# Mutating a minibinder against ribosomal protein S18-alanine N-acetyltransferase

The target is ribosomal protein S18-alanine N-acetyltransferase from Lapidilactobacillus.

Target sequence: MLNKFKSFFQPTVKEKVSVDQFNAADLDHQGVTYQLRRLRSADLDQLMAIQRDVYQGQAPWNRLVFLNEVNKRDRHLYVGLFTPADELIGFIGAWYNDLELHITNVAIRQRWQNSGLGKQLMLFMINQARQANCSIVTLEAKVSNAQAQHLYHQLGFVDRKIKKNYYTADHEDAVSMALLLVD

Starting minibinder, 71 residues: QKTYAEHLAEFKKAEATMSAQEFSDYLTRTAEEYLGDVDDFDEGIDPENVDFVEALKVAIDLLIELIPPPV

Modelled complex:
Amino acid sequence: MLNKFKSFFQPTVKEKVSVDQFNAADLDHQGVTYQLRRLRSADLDQLMAIQRDVYQGQAPWNRLVFLNEVNKRDRHLYVGLFTPADELIGFIGAWYNDLELHITNVAIRQRWQNSGLGKQLMLFMINQARQANCSIVTLEAKVSNAQAQHLYHQLGFVDRKIKKNYYTADHEDAVSMALLLVD
Amino acid sequence: QKTYAEHLAEFKKAEATMSAQEFSDYLTRTAEEYLGDVDDFDEGIDPENVDFVEALKVAIDLLIELIPPPV
Repeated sequence: MLNKFKSFFQPTVKEKVSVDQFNAADLDHQGVTYQLRRLRSADLDQLMAIQRDVYQGQAPWNRLVFLNEVNKRDRHLYVGLFTPADELIGFIGAWYNDLELHITNVAIRQRWQNSGLGKQLMLFMINQARQANCSIVTLEAKVSNAQAQHLYHQLGFVDRKIKKNYYTADHEDAVSMALLLVD
Repeated sequence: QKTYAEHLAEFKKAEATMSAQEFSDYLTRTAEEYLGDVDDFDEGIDPENVDFVEALKVAIDLLIELIPPPV
């Protein structure tokens, strides 16, 4: 029966294109309207500044790496969080396929941390995974980052395994975490 | 003038013999030497640099696997 209705509707482009076509959306949080926008090359200066702020003056990904990643449109989504004054204060990035969305980056400027904005970025990306019909969302977190792990557990992520010396610059292990998406 | 395959082979050799930080610095320096300004990586590319840029994109993907940012 359901297959008969599928034969009348052949709009395959809509399902595969919706996440790839994301451009911008409003995010209302605690009385402020932020904007989520797909990052572009013009945003790199502010993006690099966020990395230095969050990672104690270091930048895990250099300018060349981010330039390459934000220019990928298919199966990659890098989104910035902007204030009403057009200031970039955080970002979240992921790649995805037909099964999995893997979050590669989440960062919020230190002044804006502990205000629930990190949770909002995670919820946004989990929703993008649902729109892409992914079955699972995955990430790695530092074993020492109890605050991030607590947030991810509250969102329904479960621990999968420890990746030894995953963060070689810090000589630190990662916990691999996953969220199963249910209809 | 090197082909895509020759550029890629050089990048893969560098990746196999360098630390993650050394490989990162090498790609940035090589991109600056070849293109003049790394911000021109995907815009206004001279047609004679297309093979280099395409090989460089693959090399950057190799680097990403070595330098995961904390999440």

All structures and binding effects here are model predictions, so experiments might show something different.

## Round 1: I60F, D61P and I64V

On binder helix 3, I60 rests against target L64, V65 and N68, and I64 against W61, V65 and E69. Binder D61 forms a salt bridge with target K72, close to the like charge of E69. Swap in I60F, D61P and I64V, and the design ends up a far weaker binder in the prediction.

No reliable pose emerges. Proline may disrupt the helix, though its effect cannot be separated from the other two.

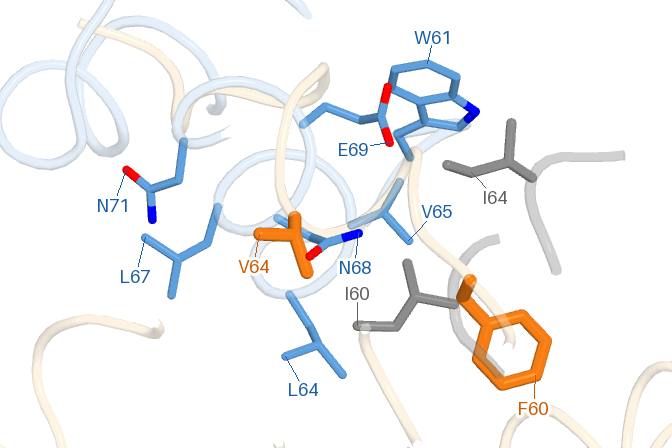
I64V and I60F laid onto the earlier pose, with old side chains gray, new ones orange and target residues, including W61, L64, V65 and N68, blue. Here and below, any dashes link polar atoms that lie close in one sampled model; only those that persist from model to model count as bonds in the text.

## Round 2: S24Y, P70F and V71Y

Binder S24, on helix 2, hydrogen-bonds to target N62. In the binder's tail, P70 meets target Y55 and K142, while V71 sits among T104, V106, L139 and Y152. Due to S24Y, P70F and V71Y, the predicted interaction is severely undermined.

The binder cannot be placed with confidence. Three new aromatic rings may be more than these sites can hold.

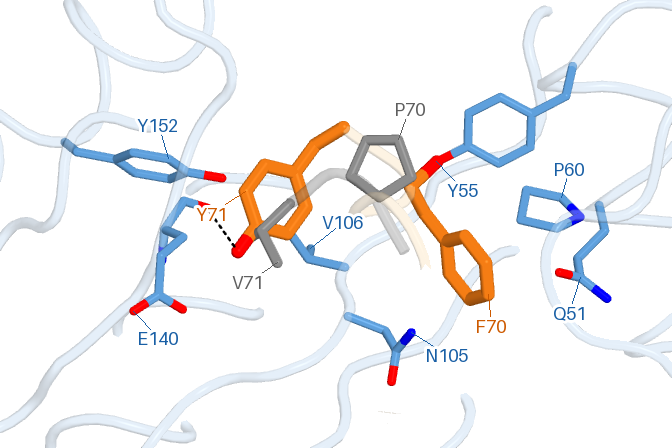
V71Y and P70F with target Y55, P60, V106 and Y152.

## Round 3: L56M, K57Y and P68F

On binder helix 3, L56 contacts target L64 and K57 grazes N68; the tail's P68 lies against target Y166 and Y167. Computed affinity following L56M, K57Y and P68F turns out much lower.

Without a trustworthy pose, contacts cannot tell us why. The starting sequence remains the best design so far.

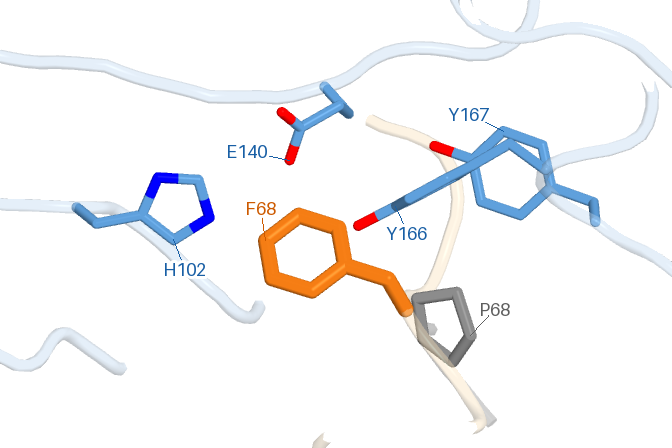
P68F laid onto the earlier pose, beside target H102, E140, Y166 and Y167.

## Round 4: F41L

F41, in the loop after binder helix 2, covers target L64, L67 and N68. The complex with the binder bearing F41L is predicted to be about as tight as with the best design so far, so F41 stays.

Leucine keeps only target L67, while binder D42 picks up target S41. A smaller hydrophobic side chain apparently suffices.

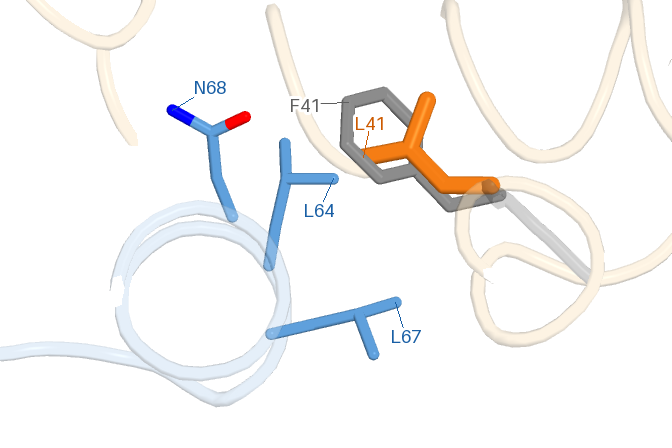
F41L with target L64, L67 and N68.

## Round 5: I67F

At the start of the binder's tail, I67 leans on target W61 and hydrogen-bonds to it through the backbone. When I67F is modeled, the complex is stabilized, and this becomes the best design so far.

The hydrogen bond survives, but the packing against W61 goes. The gains lie elsewhere: binder L63, P70 and V71 reach target V65, Y167 and I103, respectively. Phenylalanine may therefore help by changing how its neighbors settle.

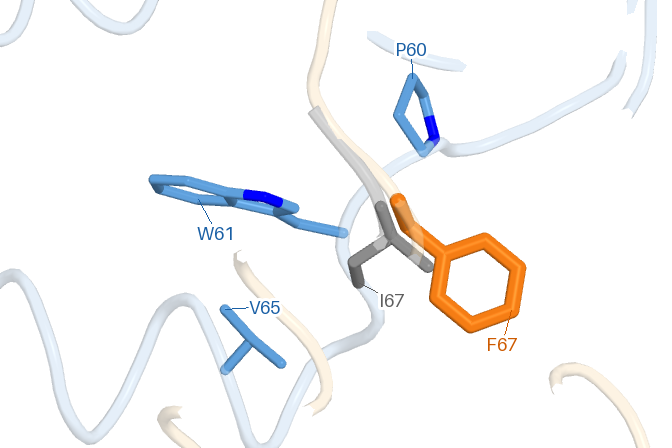
I67F with target P60, W61 and V65.

## Round 6: F41Q

Binder F41 now lies against target L67 and N68. For F41Q, the predicted consequence is that binding worsens, and the mutation is dropped.

Glutamine finds no lasting contact, and binder D42 stops packing against target N71, although binder V38 gains L67. Since leucine is tolerated here, the position seems to need hydrophobicity more than a ring.

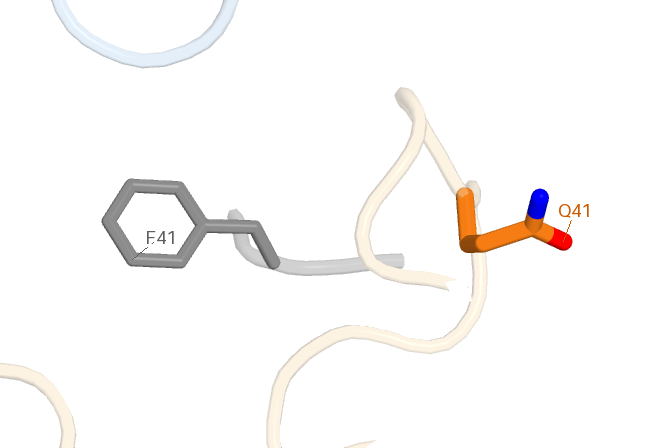
F41Q with the old binder laid onto the new pose and no target residue near enough to draw.

## Round 7: A31S and I64A

A31 on binder helix 2 touches target L64, and I64 on helix 3 contacts target W61, V65 and E69. Swap in A31S and I64A, and we have a far stronger predicted binder. Both mutations carry forward.

S31 still touches target L64. A64 keeps W61 and V65, leaves E69 and adds a backbone hydrogen bond to W61. Binder D39 and D61 gain hydrogen bonds to target S41 and N68, respectively, while binder T28 loses its bond to N62 and D42 its packing against N71. Alanine may let the helix sit closer, but neither mutation is tested alone.

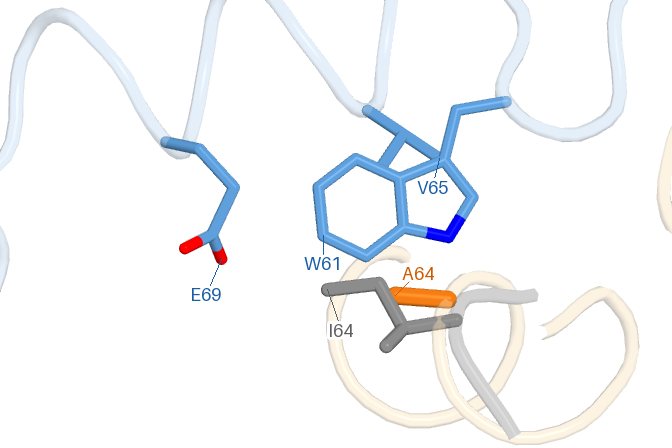
I64A with target W61, V65 and E69.

## Round 8: K57I, A64L and F67Q

Binder K57 only brushes target N68, whereas binder A64 and F67 both make backbone hydrogen bonds to target W61. Due to K57I, A64L and F67Q, the modeled interaction is badly undermined, and none is kept.

There is no dependable pose. Restoring bulk at binder position 64 and removing the ring at 67 may undo the earlier gains.

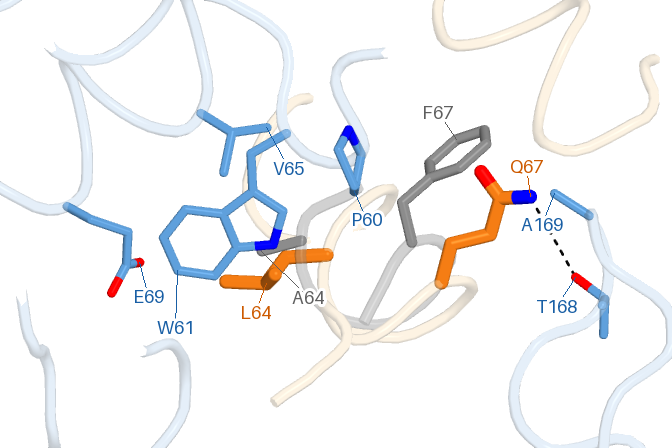
A64L and F67Q with target P60, W61, V65 and E69.

## Round 9: T28V and Y34T

On binder helix 2, T28 skims target N62 and L64, and Y34 has no persistent target contact. Predicted affinity following T28V and Y34T turns out essentially unchanged, so the pair is not adopted.

The new residues are just as peripheral, which probably explains the result. Binder A64 slips off target V65 at no evident cost.

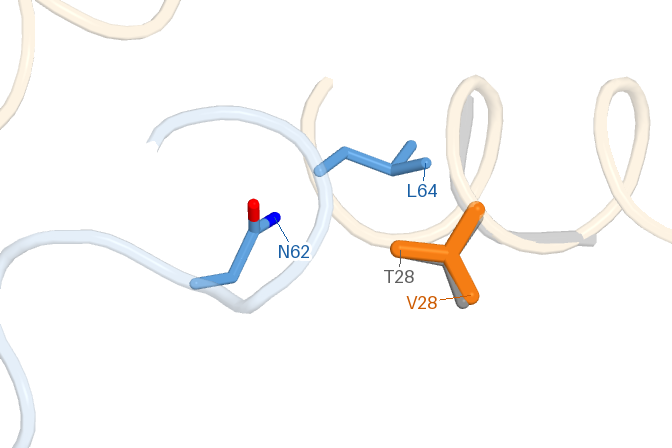
T28V with target N62 and L64.

## Round 10: K13E, T28V and I60L

K13 on binder helix 1 makes no lasting target contact, T28 grazes target N62 and L64, and I60 rests on target L64, V65 and N68. The complex bearing K13E, T28V and I60L is expected to be tighter than with the best design so far, and all three carry forward.

Binder L60 keeps target L64 and N68 but releases V65; E13 and V28 add no contacts. Binder V38 gains target L67 and V71 gains N105, while binder S31 loses target L64 and A64 loses V65. T28V belongs to a neutral pair in round 9, which points toward leucine's shape or the charge reversal, without isolating either.

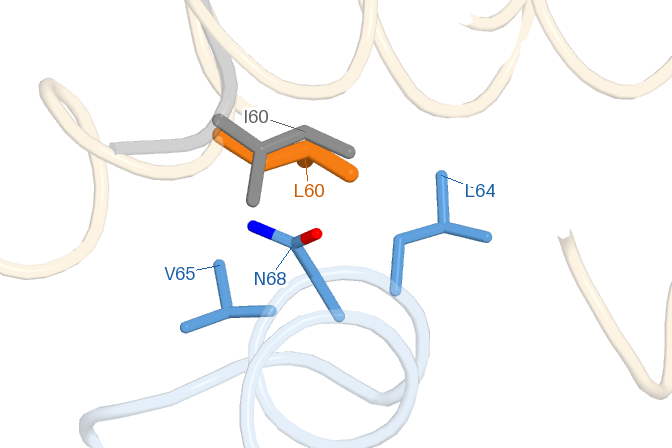
I60L with target L64, V65 and N68.

## Round 11: V38A, F41E and F67L

Binder loop residues V38 and F41 share target L67, with F41 also on N68, and their backbones bond to R63 and N71, respectively. Binder F67 bonds to target W61. When V38A, F41E and F67L are modeled, the complex is destabilized, and the set is discarded.

The new leucine preserves the W61 bond, but A38 and E41 disengage, and binder D39 loses its links to target S41 and R63. As with F41Q, removing hydrophobic surface seems to loosen the loop.

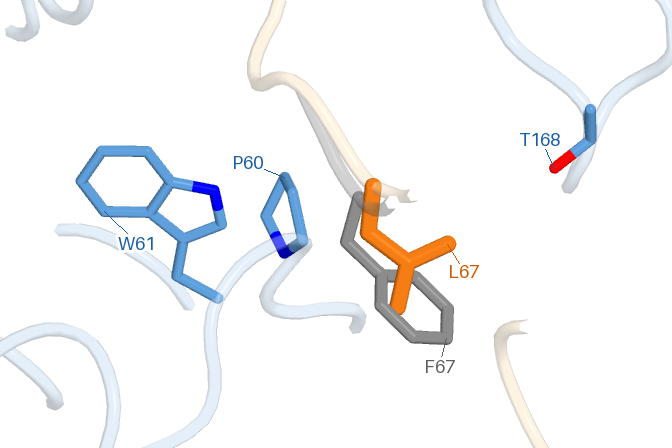
F67L with target P60, W61 and T168.

## Round 12: P68M and P69L

In the binder's tail, P68 lies on target Y166 and Y167, and P69 on target P60 and W61. The computed consequence of P68M and P69L is that binding worsens sharply, so both prolines stay.

M68 retains only Y166. L69 adds target Y55 and N105, yet binder V71 loses target I103 and T104. The prolines probably stiffen the tail and position its tip, which extra contacts may not replace.

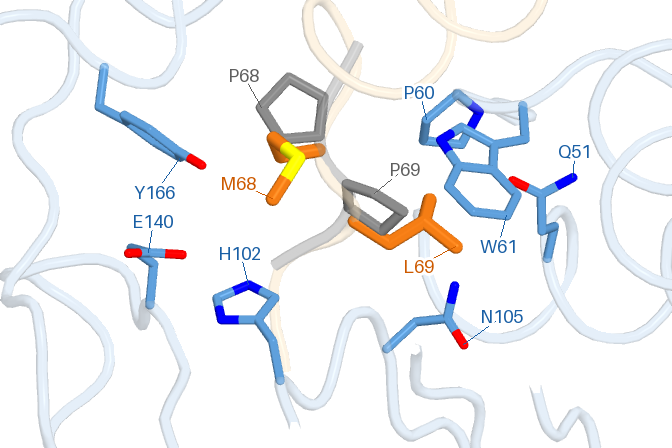
P69L and P68M with target P60, W61, N105 and Y166.

## Round 13: V71Y

The binder's terminal V71 nestles among target I103, T104, N105, V106, L139 and Y152, with backbone hydrogen bonds to E140 and Y152. Swap in V71Y and the binder ends up much weaker by prediction; valine stays.

Tyrosine makes hydrogen bonds to target I103 and N145 but gives up L139 and both original bonds. The ring is probably too large to fit without displacing the backbone, which may also contribute to round 2.

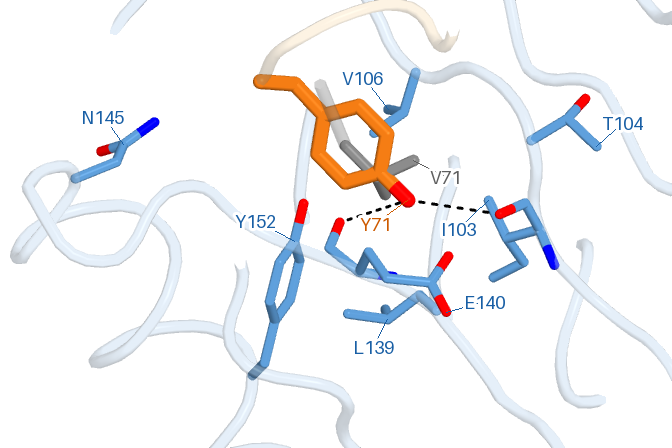
V71Y with target I103, L139, E140, N145 and Y152.

## Round 14: V71I

V71I adds just one carbon to the binder valine in that same pocket. The resulting complex is predicted to be little different from that of the best design so far, which is retained.

Isoleucine keeps target I103, N105, V106 and the bond to Y152, but loses the other contacts, including the E140 bond. The pocket seems to tolerate a similar branched side chain without rewarding it.

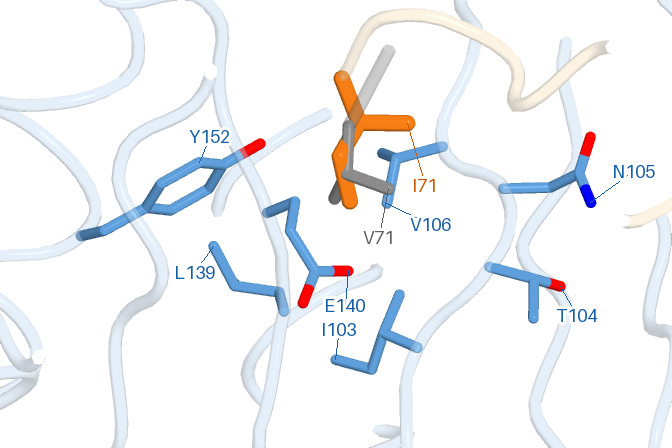
V71I with target I103, N105, V106 and Y152.

## Round 15: D42R, P68I and P70N

Binder loop residue D42 grazes target N71. In the tail, P68 contacts target Y166 and Y167, and P70 contacts Y55, K142 and Y167. Modeled affinity following D42R, P68I and P70N turns out far lower, and none is kept.

R42 reaches target S41 and L67, but its loop loses backbone bonds to S41 and N71. I68 keeps Y166, and N70 keeps K142 and the backbone bond to Y55, yet both leave Y167. A more flexible tail, a disturbed loop or both could be responsible.

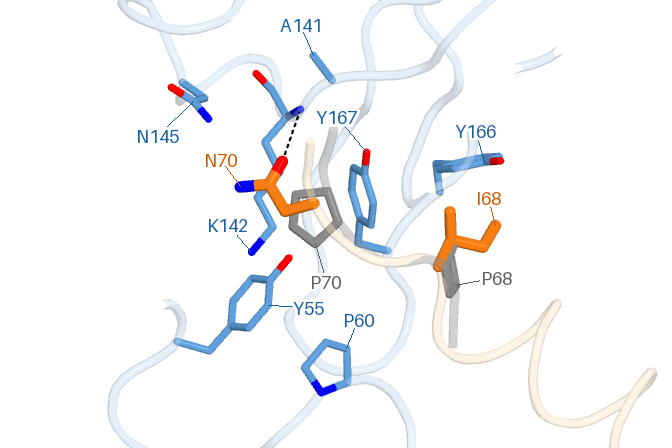
P70N and P68I with target Y55, K142, Y166 and Y167.

## The design with K13E, T28V, A31S, I60L, I64A and I67F

The best design overall comes from round 10. It has a confidently modeled interface and is predicted to bind far better than the start.

Final sequence: QKTYAEHLAEFKEAEATMSAQEFSDYLVRTSEEYLGDVDDFDEGIDPENVDFVEALKVALDLLAELFPPPV

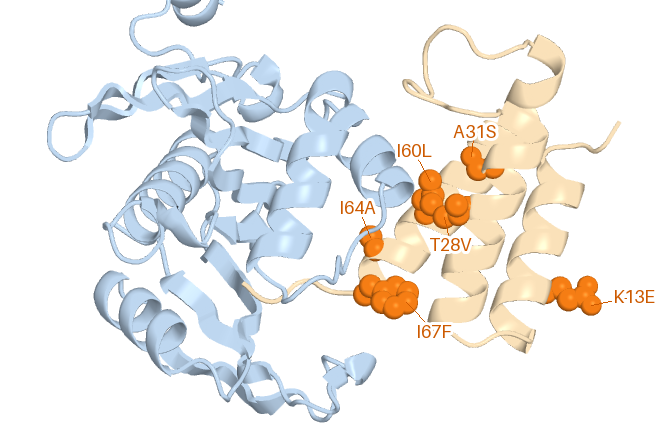
The final complex, with the target pale blue, the binder pale orange and side chains that differ from the start as orange spheres.

## What this target wants from a binder

The predictions favor a tail with prolines at binder positions 68 to 70, lying against target Y55, P60, W61, Y166 and Y167. At position 71, valine or isoleucine suits the pocket around target V106 and Y152.

They also favor alanine at binder position 64 and phenylalanine at 67, both bonding to target W61 through the backbone, and leucine at 60 against target L64 and N68. Of these, only I67F shows its predicted benefit in isolation. The binder's middle loop does best with a hydrophobic residue at 41, and probably at 38, against target L67. Binder D39 and D61 supply salt bridges to target R63 and K72, though neither is tested alone.

The predictions argue against a polar side chain at binder position 41 and tyrosine at 71. With less certainty, because the mutations come in groups, they also discourage replacing the tail prolines, adding bulk at 64 or putting proline into helix 3.